Biochemist: Two sequences to start from. The target, a DUF2147 domain-containing protein from Bacteroidota: MSKVIRISVIALLFTVWSQAATVVRMDEVICGRWMSEDKDLMINISKQNTEYTATIVWFDDRDETKKMEEHVDGLNPDPSLRNRKLVGINMIEKLEYAPESNTWENGVMYDAHQGRQWNSCAYINEKGELKVKTYWHLKFLGKTRTFKRI
The starting binder, an 85-residue minibinder: QKISPGMTSEELQKLALAAIQVFFEKNKPSEKQTDRAADLLVELFDKGPSNEQKIKLIRFLQKNEGPGPGNMERFLSLLEELIAQ

Structure prediction before any mutation:
């Protein structure tokens, strides 16, 4: 009686511990707030369904003639969007997690400075820094920007 | 891959991108040369290069894909020339 009960209790406890240990979502580690290494741009990354979006939370373009909220998306190719504030826009959209490489791929980065789009991908390095690459067609021609979690 | 008669603008662009990739893999240019090339390529393709211009680009890249002195500087000069047309 006691030997069988003791084995069953241990097996139950092991099962509970095993289930708790499986709750790790590697695709969601990109989510949250990130500050650029140059400390002039803060973004928030969020997930909806299978896609990830980076939204501008704060920036400093060092333009002493305007407050942050006075900067608008004036070069946008869509005239109806030209008066929107730059703070709060989606800087990157449509990133998708690639488990085979532990990267986020196929994103679209909007460049308000030029009013055009770039391709984008991202990864987190061993130091926990977010590396965001923006590129034309060829990734190796792209430019990488570093962000630190905040 | 080779240029063939009747290739569309889209097909020529895909071939040019592939040729650029091979050229960079073989010539391994500096970061500064890579940044300059990227800027010029964006400028050229935003203008909308003609099929003739894409063919000139592809022919240069395929002829010079192996490593050699001055290959990168000649590539940059070609891009500047095509933009000026």
């Amino acid at each position: 009686m006691s030997k069988v009960i003791r084995i069953s209790v241990i097996a139950l406890l092991f099962t509970v511990w095993s289930q708790a240990a499986t709750v790790v979502r590697m695709d969601e580690v990109i989510c949250g707030r990130w500050m650029s290494e140059d400390k002039d741009l803060m973004i928030n990354i969020s997930k909806q369904n299978t896609e990830y979006t980076a939204t501008i939370v704060w920036f400093d373009d060092r333009d002493e003639t305007k407050k942050m909220e006075e900067h608008v998306d004036g070069l946008n190719p869509d005239p109806s969007l030209r008066n929107r504030k730059l703070v709060g826009i989606n800087m990157i959209e449509k990133l998708e997690y690639a488990p085979e490489s532990n990267t986020w791929e196929n994103g679209v980065m909007y460049d308000a400075h030029q009013g055009r789009q770039w391709n984008s991908c991202a990864y987190i390095n061993e130091k926990g820094e977010l590396k965001v690459k923006t590129y034309w067609h060829l990734k190796f021609l792209g430019k990488t920007r570093t962000f630190k979690r905040i | 891959q080779k240029i063939s008669p009747g290739m569309t603008s889209e097909e020529l662009q895909k071939l040019a991108l592939a040729a650029i990739q091979v050229f960079f893999e073989k010539n391994k240019p500096s970061e500064k040369q890579t940044d300059r090339a990227a800027d010029l390529l964006v400028e050229l393709f935003d203008k909308g290069p003609s099929n003739e211009q894409k063919i000139k680009l592809i022919r240069f890249l395929q002829k010079n894909e192996g490593p050699g002195p001055g290959n990168m500087e000649r590539f940059l000069s070609l891009l500047e020339e095509l933009i000026a047309q």
Where on the target does this binder sit?

Structural biologist: Its first two helices lie against one patch. The middle is greasy and aromatic: the target's Trp136, Leu138, Phe140 and Leu141, with His137 among them and Trp118 on a neighboring strand. Two positive residues, Arg116 and Lys143, lie at the edges. From helix 1, the binder's Leu17, Ile20, Gln21 and Phe24 face the patch. From helix 2 come Thr34, Ala38, Leu41, Val42 and Phe45, while Asp39 pairs with Lys143 and Asp46 with Arg116. Everything here, structures and effects alike, is a plausible but untested prediction from a structural model.

Biochemist: Take a design with Gln13 to Thr, Leu17 to Phe and Gln21 to Ala on helix 1, plus Phe45 to Tyr on helix 2. How does it fare?

Structural biologist: It is computed to be strongly unfavorable, so the working design is still the starting one. There, Leu17 covers the target's Trp136, His137 and Leu138, Gln21 rests on Phe140, Phe45 rests on Trp136, and Gln13 only grazes His137. With all four mutations, the model finds no placement it trusts. Phenylalanine's extra bulk at 17 may be part of the problem, but the four can't be separated.

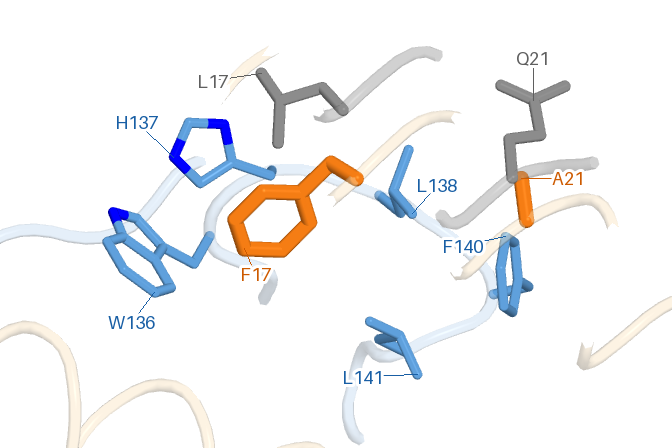
Close-up of Leu17 to Phe and Gln21 to Ala, with old side chains gray, new ones orange, and the target's Trp136, His137, Leu138, Phe140 and Leu141 blue. Only one of the repeated predictions is pictured each time, with dashes for its possible hydrogen bonds; some don't hold up in repeat predictions, and the text doesn't count them.

Biochemist: What if Gln13 to Thr and Leu17 to Phe are kept, but joined by Ile20 to Leu and Gly66 to Glu, the last in a loop?

Structural biologist: That combination is computed to be unfavorable, though less severely, and it is not carried forward. Phe17 still covers Trp136, His137 and Leu138, and Leu20 still rests on Leu138, just as Ile20 did. Thr13 loses the faint touch on His137, and residue 66 has no lasting target contact before or after. Those small differences don't account for the result.

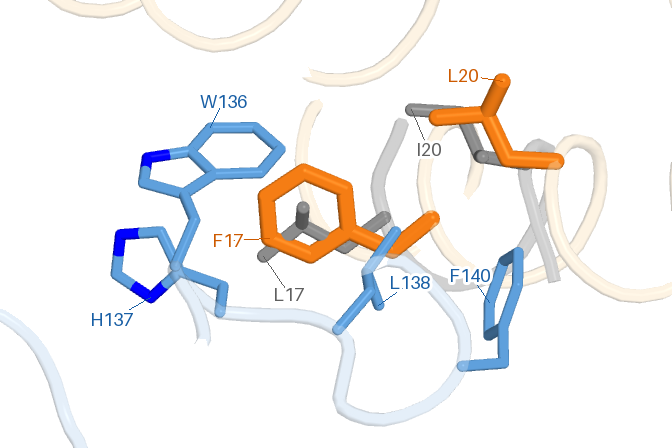
Close-up of Leu17 to Phe and Ile20 to Leu, with the target's Trp136, His137, Leu138 and Phe140.

Biochemist: Now Phe24 to Arg, with three mutations on helix 2: Asp39 to Ala, Leu41 to Val and Asp46 to Ser.

Structural biologist: The prediction is strongly unfavorable, and the working design is unchanged. In it, Phe24 lies against the target's Phe140 and Leu141, Leu41 against Trp136, and the two aspartates form salt bridges with Lys143 and Arg116. The variant has no dependable pose. A likely contributor is Arg24, which would put a positive charge where a greasy ring had been.

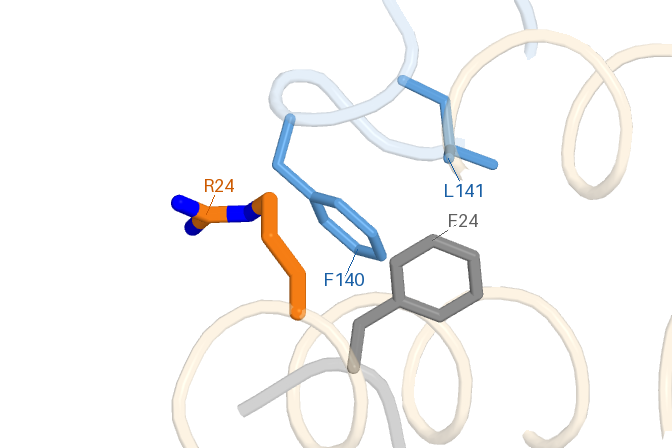
Close-up of Phe24 to Arg, the variant laid onto the earlier design's pose, with the target's Phe140 and Leu141.

Biochemist: Leu17 to Lys, Ile20 to Leu, Phe45 to Leu and Asp46 to Leu?

Structural biologist: Also computed to be strongly unfavorable, and set aside. Leu17 and Ile20 both cover Leu138 in the working design, Phe45 covers Trp136, and Asp46 pairs with Arg116. None of this can be traced in the variant, whose docking the model leaves unresolved. Lysine at 17 probably hurts, since its charge would be poorly matched to Trp136 and Leu138.

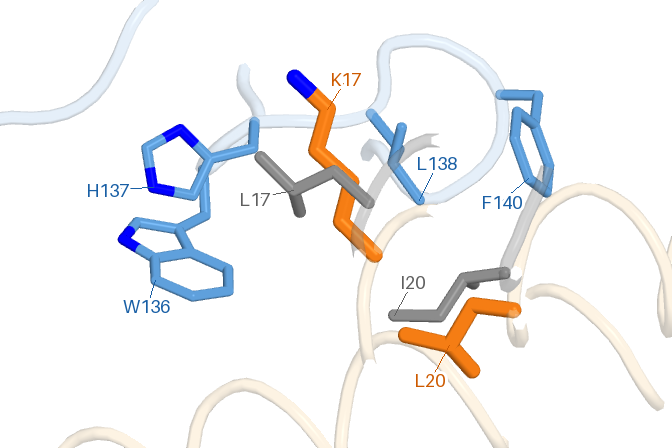
Close-up of Leu17 to Lys and Ile20 to Leu, with the target's Trp136, His137, Leu138 and Phe140.

Biochemist: Then a design with Phe24 to Glu, Ala38 to Ser, Leu41 to Met and Phe45 to Tyr.

Structural biologist: Strongly unfavorable, by the same computation, so nothing is carried forward. Phe24 and Ala38 both meet the target's Leu141 in the working design, while Leu41 and Phe45 meet Trp136. The variant has no reliable pose in which to look for those contacts. Glu24 is a reasonable suspect, because a negative charge suits Phe140 and Leu141 no better than a positive one.

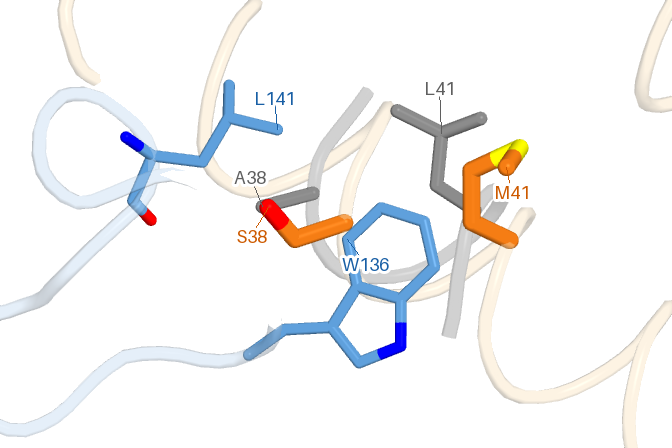
Close-up of Ala38 to Ser and Leu41 to Met, the variant laid onto the earlier design's pose, with the target's Trp136 and Leu141.

Biochemist: Two glutamates away from the contact area could change: Glu11 to Gln and Glu81 to Lys. Add Gln13 to Lys and Ile20 to Leu.

Structural biologist: This one is computed to be unfavorable, and the working design stays put. Yet the interface looks no poorer: Lys13 now hydrogen-bonds to the target's His137 and rests against it, where Gln13 barely reached it, and Leu20 keeps Leu138. Residues 11 and 81 have no steady target contact either way. The contacts don't explain the outcome, a reminder that an added hydrogen bond guarantees nothing.

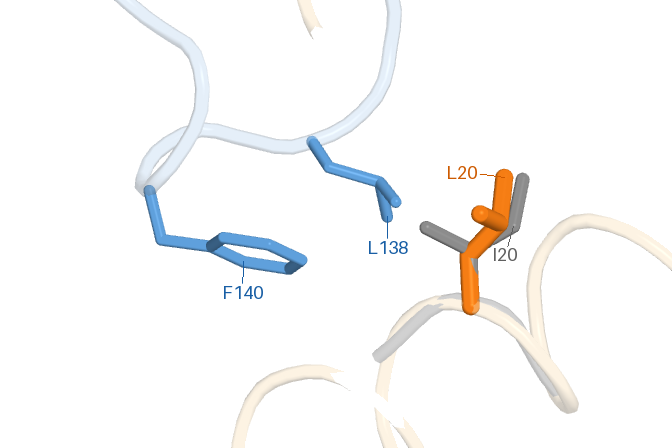
Close-up of Ile20 to Leu, with the target's Leu138 and Phe140.

Biochemist: How about Gln21 to Met, Phe24 to Leu, Asp35 to Trp and Ala38 to Ser?

Structural biologist: It is computed to be strongly unfavorable, and is dropped, though here the pose can be read. Leu24 still lies against Phe140 and Leu141, and Ser38 gains a hydrogen bond to Leu141's backbone. Met21, however, leaves Phe140 for a weak touch on Leu138, and Trp35 loses Asp35's slight contact with Lys143. Leucine's smaller, non-aromatic side chain at 24 may also cover the patch less well.

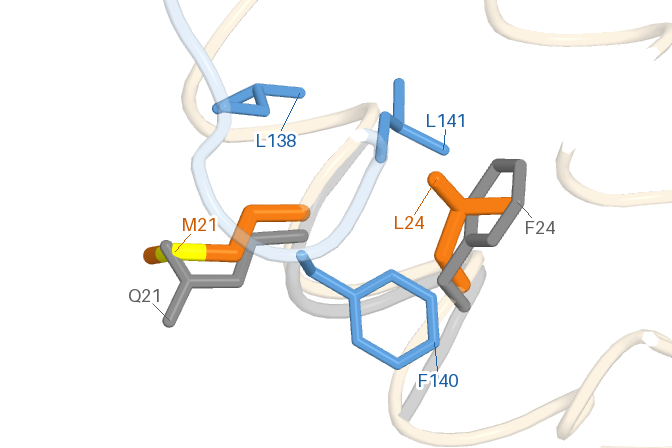
Close-up of Phe24 to Leu and Gln21 to Met, with the target's Leu138, Phe140 and Leu141.

Biochemist: And Gln13 to Ile, Ile20 to Met, Ala38 to Ser and Asp39 to Ser?

Structural biologist: Strongly unfavorable again in the computation, leaving the starting design in place. Met20 holds on to Leu138, and Ser38 again hydrogen-bonds to the backbone of Leu141. On the debit side, Ile13 loses the light contact with His137, and Ser39 loses the salt bridge to Lys143. Removing the negative charge near that lysine probably costs something, though the other mutations may too.

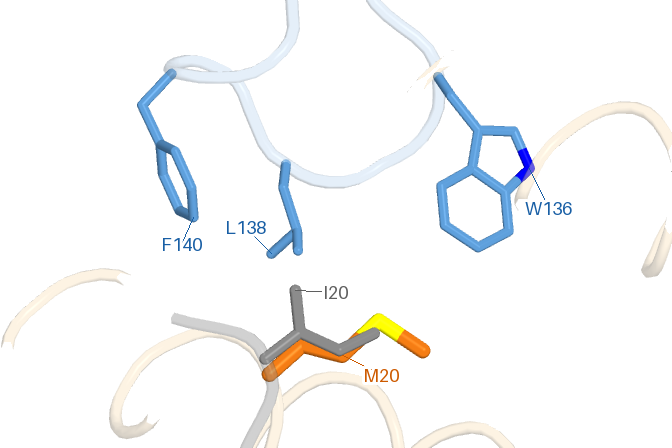
Close-up of Ile20 to Met, with the target's Trp136, Leu138 and Phe140.

Biochemist: Three tyrosines at once: Leu17, Phe45 and Asp46 all to Tyr, with Thr34 to Glu.

Structural biologist: Computed to be strongly unfavorable, so it goes no further. The working design has Leu17 and Phe45 on Trp136, Asp46 paired with Arg116, and Thr34 resting on Leu141. The variant's position on the target is too uncertain to interpret. Glu34 could contribute by bringing charge to a spot that faces a leucine, but the design doesn't isolate it.

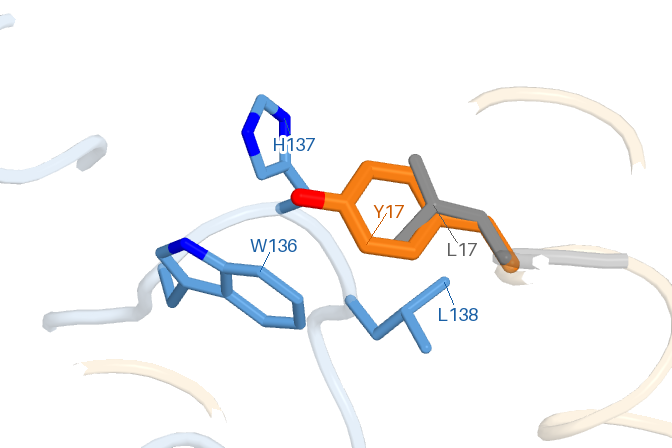
Close-up of Leu17 to Tyr, the variant laid onto the earlier design's pose, with the target's Trp136, His137 and Leu138.

Biochemist: Consider gentler swaps: Ile20 to Leu, Asp39 to Glu, Val42 to Met and Phe45 to Ile.

Structural biologist: Together these are computed to be favorable, and all four are carried into the working design. Leu20 reaches Leu141 as well as Leu138. Val42 touched Trp118 and Trp136; Met42 keeps Trp118 and adds Thr134, Tyr135 and Lys143. Ile45 covers Trp118 as well as Trp136. Elsewhere, Gln13 gains Trp136 and a hydrogen bond to His137, and Ala38 gains Gly142. There are losses: Glu39 only brushes Lys143, while Gln21 and Leu41 loosen from Phe140 and Trp136. Methionine's longer side chain may help at 42, but the gain belongs to the set.

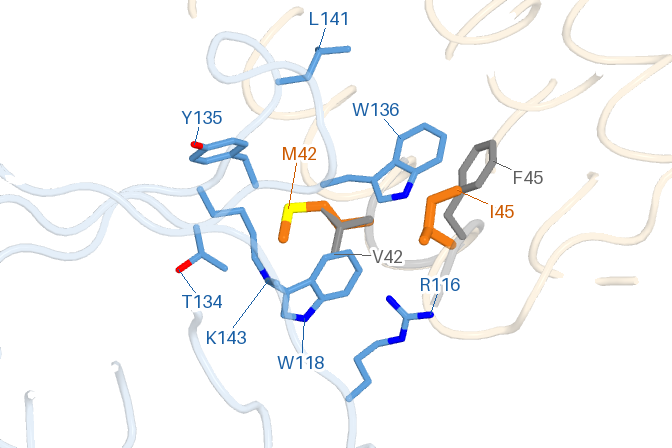
Close-up of Val42 to Met and Phe45 to Ile, the old binder laid onto the new pose, with the target's Arg116, Trp118, Thr134, Tyr135, Trp136, Leu141 and Lys143.

Biochemist: From that new base, try Leu17 to Tyr, Leu20 to Trp, Ala38 to Glu and Asp46 to Ser.

Structural biologist: The result is computed to be strongly unfavorable, and the working design keeps its four new residues. In it, Leu20 covers Leu138 and Leu141, Ala38 sits on Leu141 and Gly142, and Asp46 pairs with Arg116 while hydrogen-bonding to Gln114. The variant yields no trustworthy pose. Glu38 may be one reason, being larger and charged where a small alanine meets Leu141.

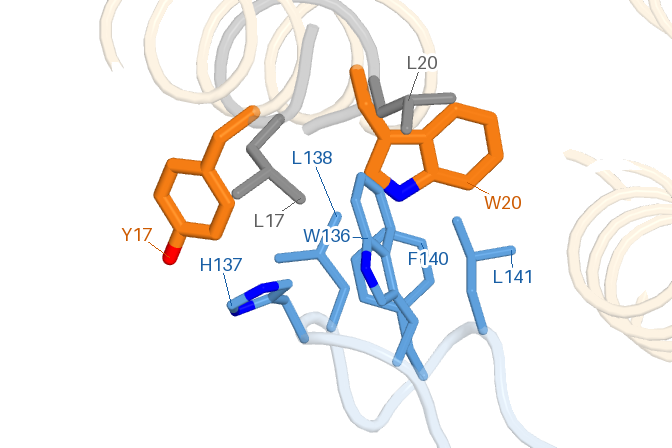
Close-up of Leu20 to Trp and Leu17 to Tyr, the variant laid onto the earlier design's pose, with the target's Trp136, His137, Leu138, Phe140 and Leu141.

Biochemist: What about Leu20 back to Ile, with Phe24 to Tyr, Met42 to Ser and Asp46 to Glu?

Structural biologist: That is computed to be strongly unfavorable, and isn't adopted. Glu46 keeps the negative charge that faces Arg116, and Ile20 is the original residue, yet the model can't settle the complex. Ser42 is a plausible weak point: it is short and polar, where Met42 spans Trp118, Thr134, Tyr135 and Lys143. Tyr24 could matter as well.

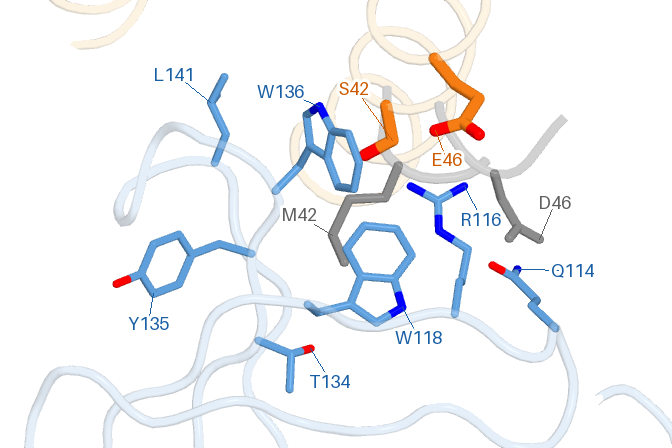
Close-up of Met42 to Ser and Asp46 to Glu, with the target's Gln114, Arg116, Trp118, Thr134, Tyr135, Trp136 and Leu141.

Biochemist: Next, Gln13 to Asn, Gln21 to Tyr, Leu41 to Phe and Asp46 to Asn.

Structural biologist: This set is computed to be favorable, and all four mutations join the working design. Phe41 now lies firmly against Trp136 and Leu141, which Leu41 barely met; its larger aromatic side chain is a likely help. Asn46 gives up the salt bridge to Arg116 and the hydrogen bond to Gln114, but still rests on both and on Trp118. Asn13 keeps Trp136 without the hydrogen bond to His137, and Tyr21 touches Leu138 and Phe140 as lightly as Gln21 did. The benefit can't be assigned to any one of them.

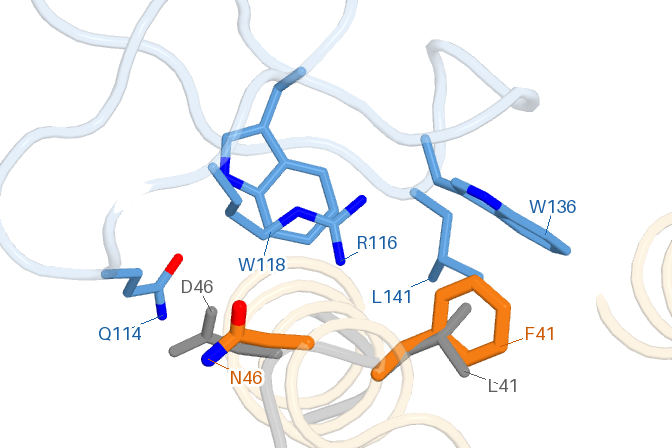
Close-up of Asp46 to Asn and Leu41 to Phe, with the target's Gln114, Arg116, Trp118, Trp136 and Leu141.

Biochemist: Building on that: Leu20 to Lys, Ala37 to Pro, Glu39 to Lys and Phe41 to Tyr?

Structural biologist: Computed to be strongly unfavorable, so the working design stands. Ala37 itself does little, just grazing Leu141, and Glu39 only brushes Lys143. Leu20 and Phe41 have the larger contacts, and no dependable pose shows what becomes of them. Proline is a good candidate for the damage, since it generally disrupts the middle of a helix.

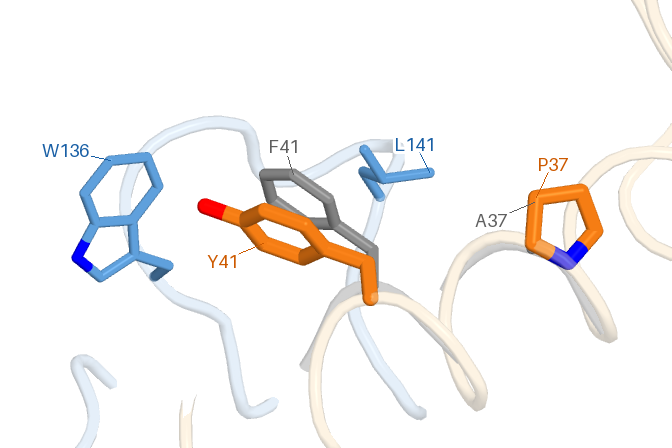
Close-up of Phe41 to Tyr and Ala37 to Pro, the variant laid onto the earlier design's pose, with the target's Trp136 and Leu141.

Biochemist: Leu20 to Thr, Phe24 to Glu, Ala38 to Leu, and Ile45 back to Phe?

Structural biologist: Strongly unfavorable, the computation says, and none of it is kept. Ile45 covers Trp118 and Trp136, and its backbone hydrogen-bonds to Arg116. Phe45 served in the starting design, so it isn't unworkable in itself. The model can't place this variant with confidence. Glu24 is again a likely burden beside Phe140 and Leu141.

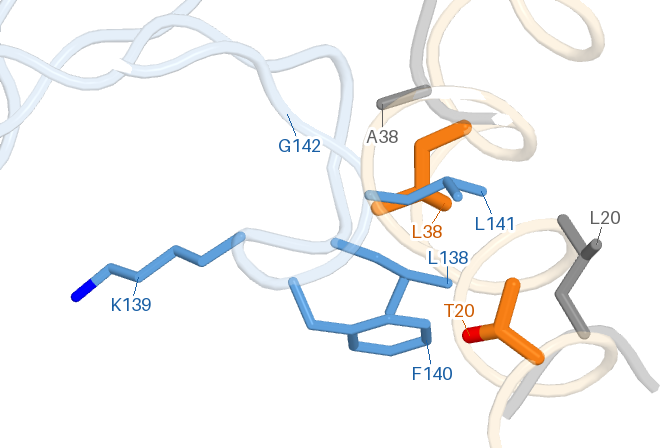
Close-up of Ala38 to Leu and Leu20 to Thr, the variant laid onto the earlier design's pose, with the target's Leu138, Lys139, Phe140, Leu141 and Gly142.

Biochemist: Suppose helix 2 gets bulkier, with Ala37 to Val, Ala38 to Phe and Phe41 to Tyr, and Phe24 becomes Ile.

Structural biologist: The computed effect is strongly unfavorable, and the working design is retained. Ala38 sits directly on Leu141 and Gly142, so a phenylalanine there may simply be too big for the space. Phe24 and Phe41, which both cover Leu141, change in the same design, and the variant's pose is too uncertain to show which loss matters.

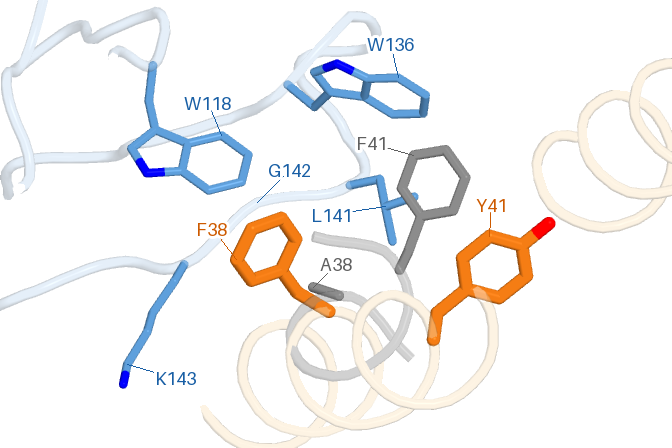
Close-up of Ala38 to Phe and Phe41 to Tyr, with the target's Trp118, Trp136, Leu141, Gly142 and Lys143.

Biochemist: Phe24 to Leu, Glu39 to Phe, Met42 to Ser and Ile45 to Met?

Structural biologist: Again computed to be strongly unfavorable, and passed over. Met42 now touches Gly142 in addition to Trp118, Thr134, Tyr135 and Lys143, making it the broadest contact in the working design. Serine is too short to replace all that, which may be why no reliable pose emerges, though the other three mutations remain possible causes.

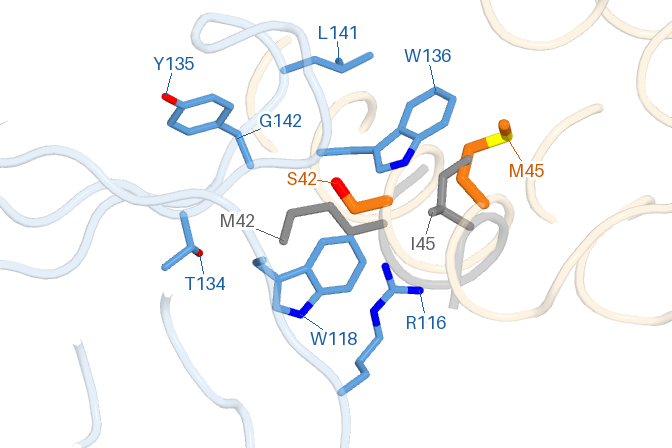
Close-up of Met42 to Ser and Ile45 to Met, the variant laid onto the earlier design's pose, with the target's Arg116, Trp118, Thr134, Tyr135, Trp136, Leu141 and Gly142.

Biochemist: These look milder: Asn13 to Thr, Glu39 to Asp, Met42 to Ile and Ile45 to Phe.

Structural biologist: Even so, the design is computed to be strongly unfavorable and isn't carried forward. Asp39 preserves the negative charge near Lys143, and Ile42 remains greasy, but the model has no confidence in how the variant docks. Isoleucine is shorter than methionine and may not reach as much of the target. Asn13's contact with Trp136 is also put at risk.

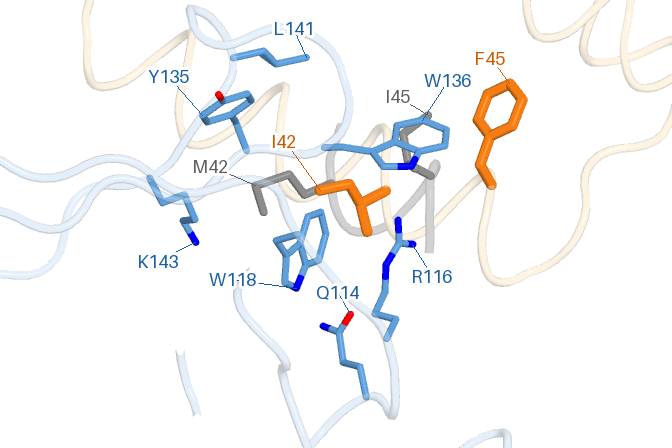
Close-up of Met42 to Ile and Ile45 to Phe, with the target's Gln114, Arg116, Trp118, Tyr135, Trp136, Leu141 and Lys143.

Biochemist: And returning four positions to their original residues: Leu20 to Ile, Phe41 to Leu, Met42 to Val and Asn46 to Asp?

Structural biologist: That reversal is computed to be strongly unfavorable, so the working design keeps its residues. All four worked in the starting design, and Asp46 could in principle pair with Arg116 again. Here they sit beside the newer Asn13, Tyr21, Glu39 and Ile45, and the pose is lost. The likely reading is that these residues depend on their neighbors, so a side chain that serves one version may not serve another.

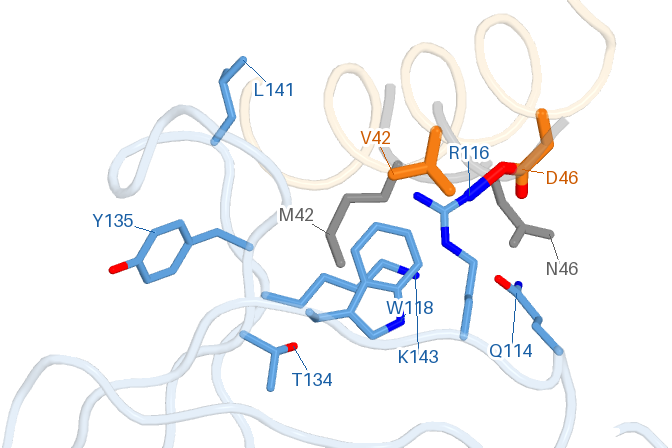
Close-up of Met42 to Val and Asn46 to Asp, with the target's Gln114, Arg116, Trp118, Thr134, Tyr135, Leu141 and Lys143.

Biochemist: Which design is best overall, then?

Structural biologist: The one carrying Gln13 to Asn, Ile20 to Leu, Gln21 to Tyr, Asp39 to Glu, Leu41 to Phe, Val42 to Met, Phe45 to Ile and Asp46 to Asn. It is computed to be favorable relative to the start, with a confidently predicted interface. Its sequence: QKISPGMTSEELNKLALAALYVFFEKNKPSEKQTDRAAELFMELINKGPSNEQKIKLIRFLQKNEGPGPGNMERFLSLLEELIAQ

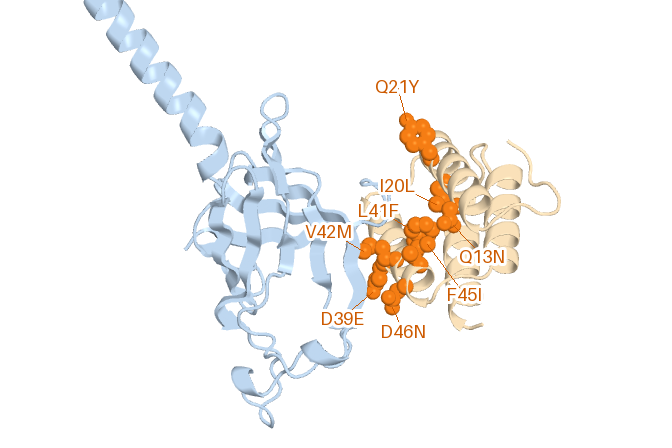
The whole final complex, target pale blue and binder pale orange, with the side chains that differ from the start shown as orange spheres.

Biochemist: What does this target want from a binder?

Structural biologist: The predictions favor two helices that lay a mostly greasy surface over Trp118 and the stretch from Trp136 to Leu141. On helix 1, they favor leucine at 17 and 20 and phenylalanine at 24. Every design that replaces Leu17 or Phe24 is computed to be unfavorable, always with other mutations present. Position 20 is less clear-cut, since both isoleucine and leucine appear in working designs.

On helix 2, they favor a small alanine at 38, an aromatic phenylalanine at 41, a long, flexible methionine at 42 and isoleucine at 45. At 46, asparagine serves in the best design without a salt bridge, so a charge there isn't essential. Glutamate at 39 keeps a negative charge near Lys143, though its contact is slight.

What to avoid, on the same evidence: charge at 17, 20, 24 or 38, bulk at 38, serine at 42 and proline at 37. Serine at 38 fares badly too, even when it gains a hydrogen bond. Because mutations were always tested in groups, these are leanings rather than rules, and the safest course is to change few contact residues at a time.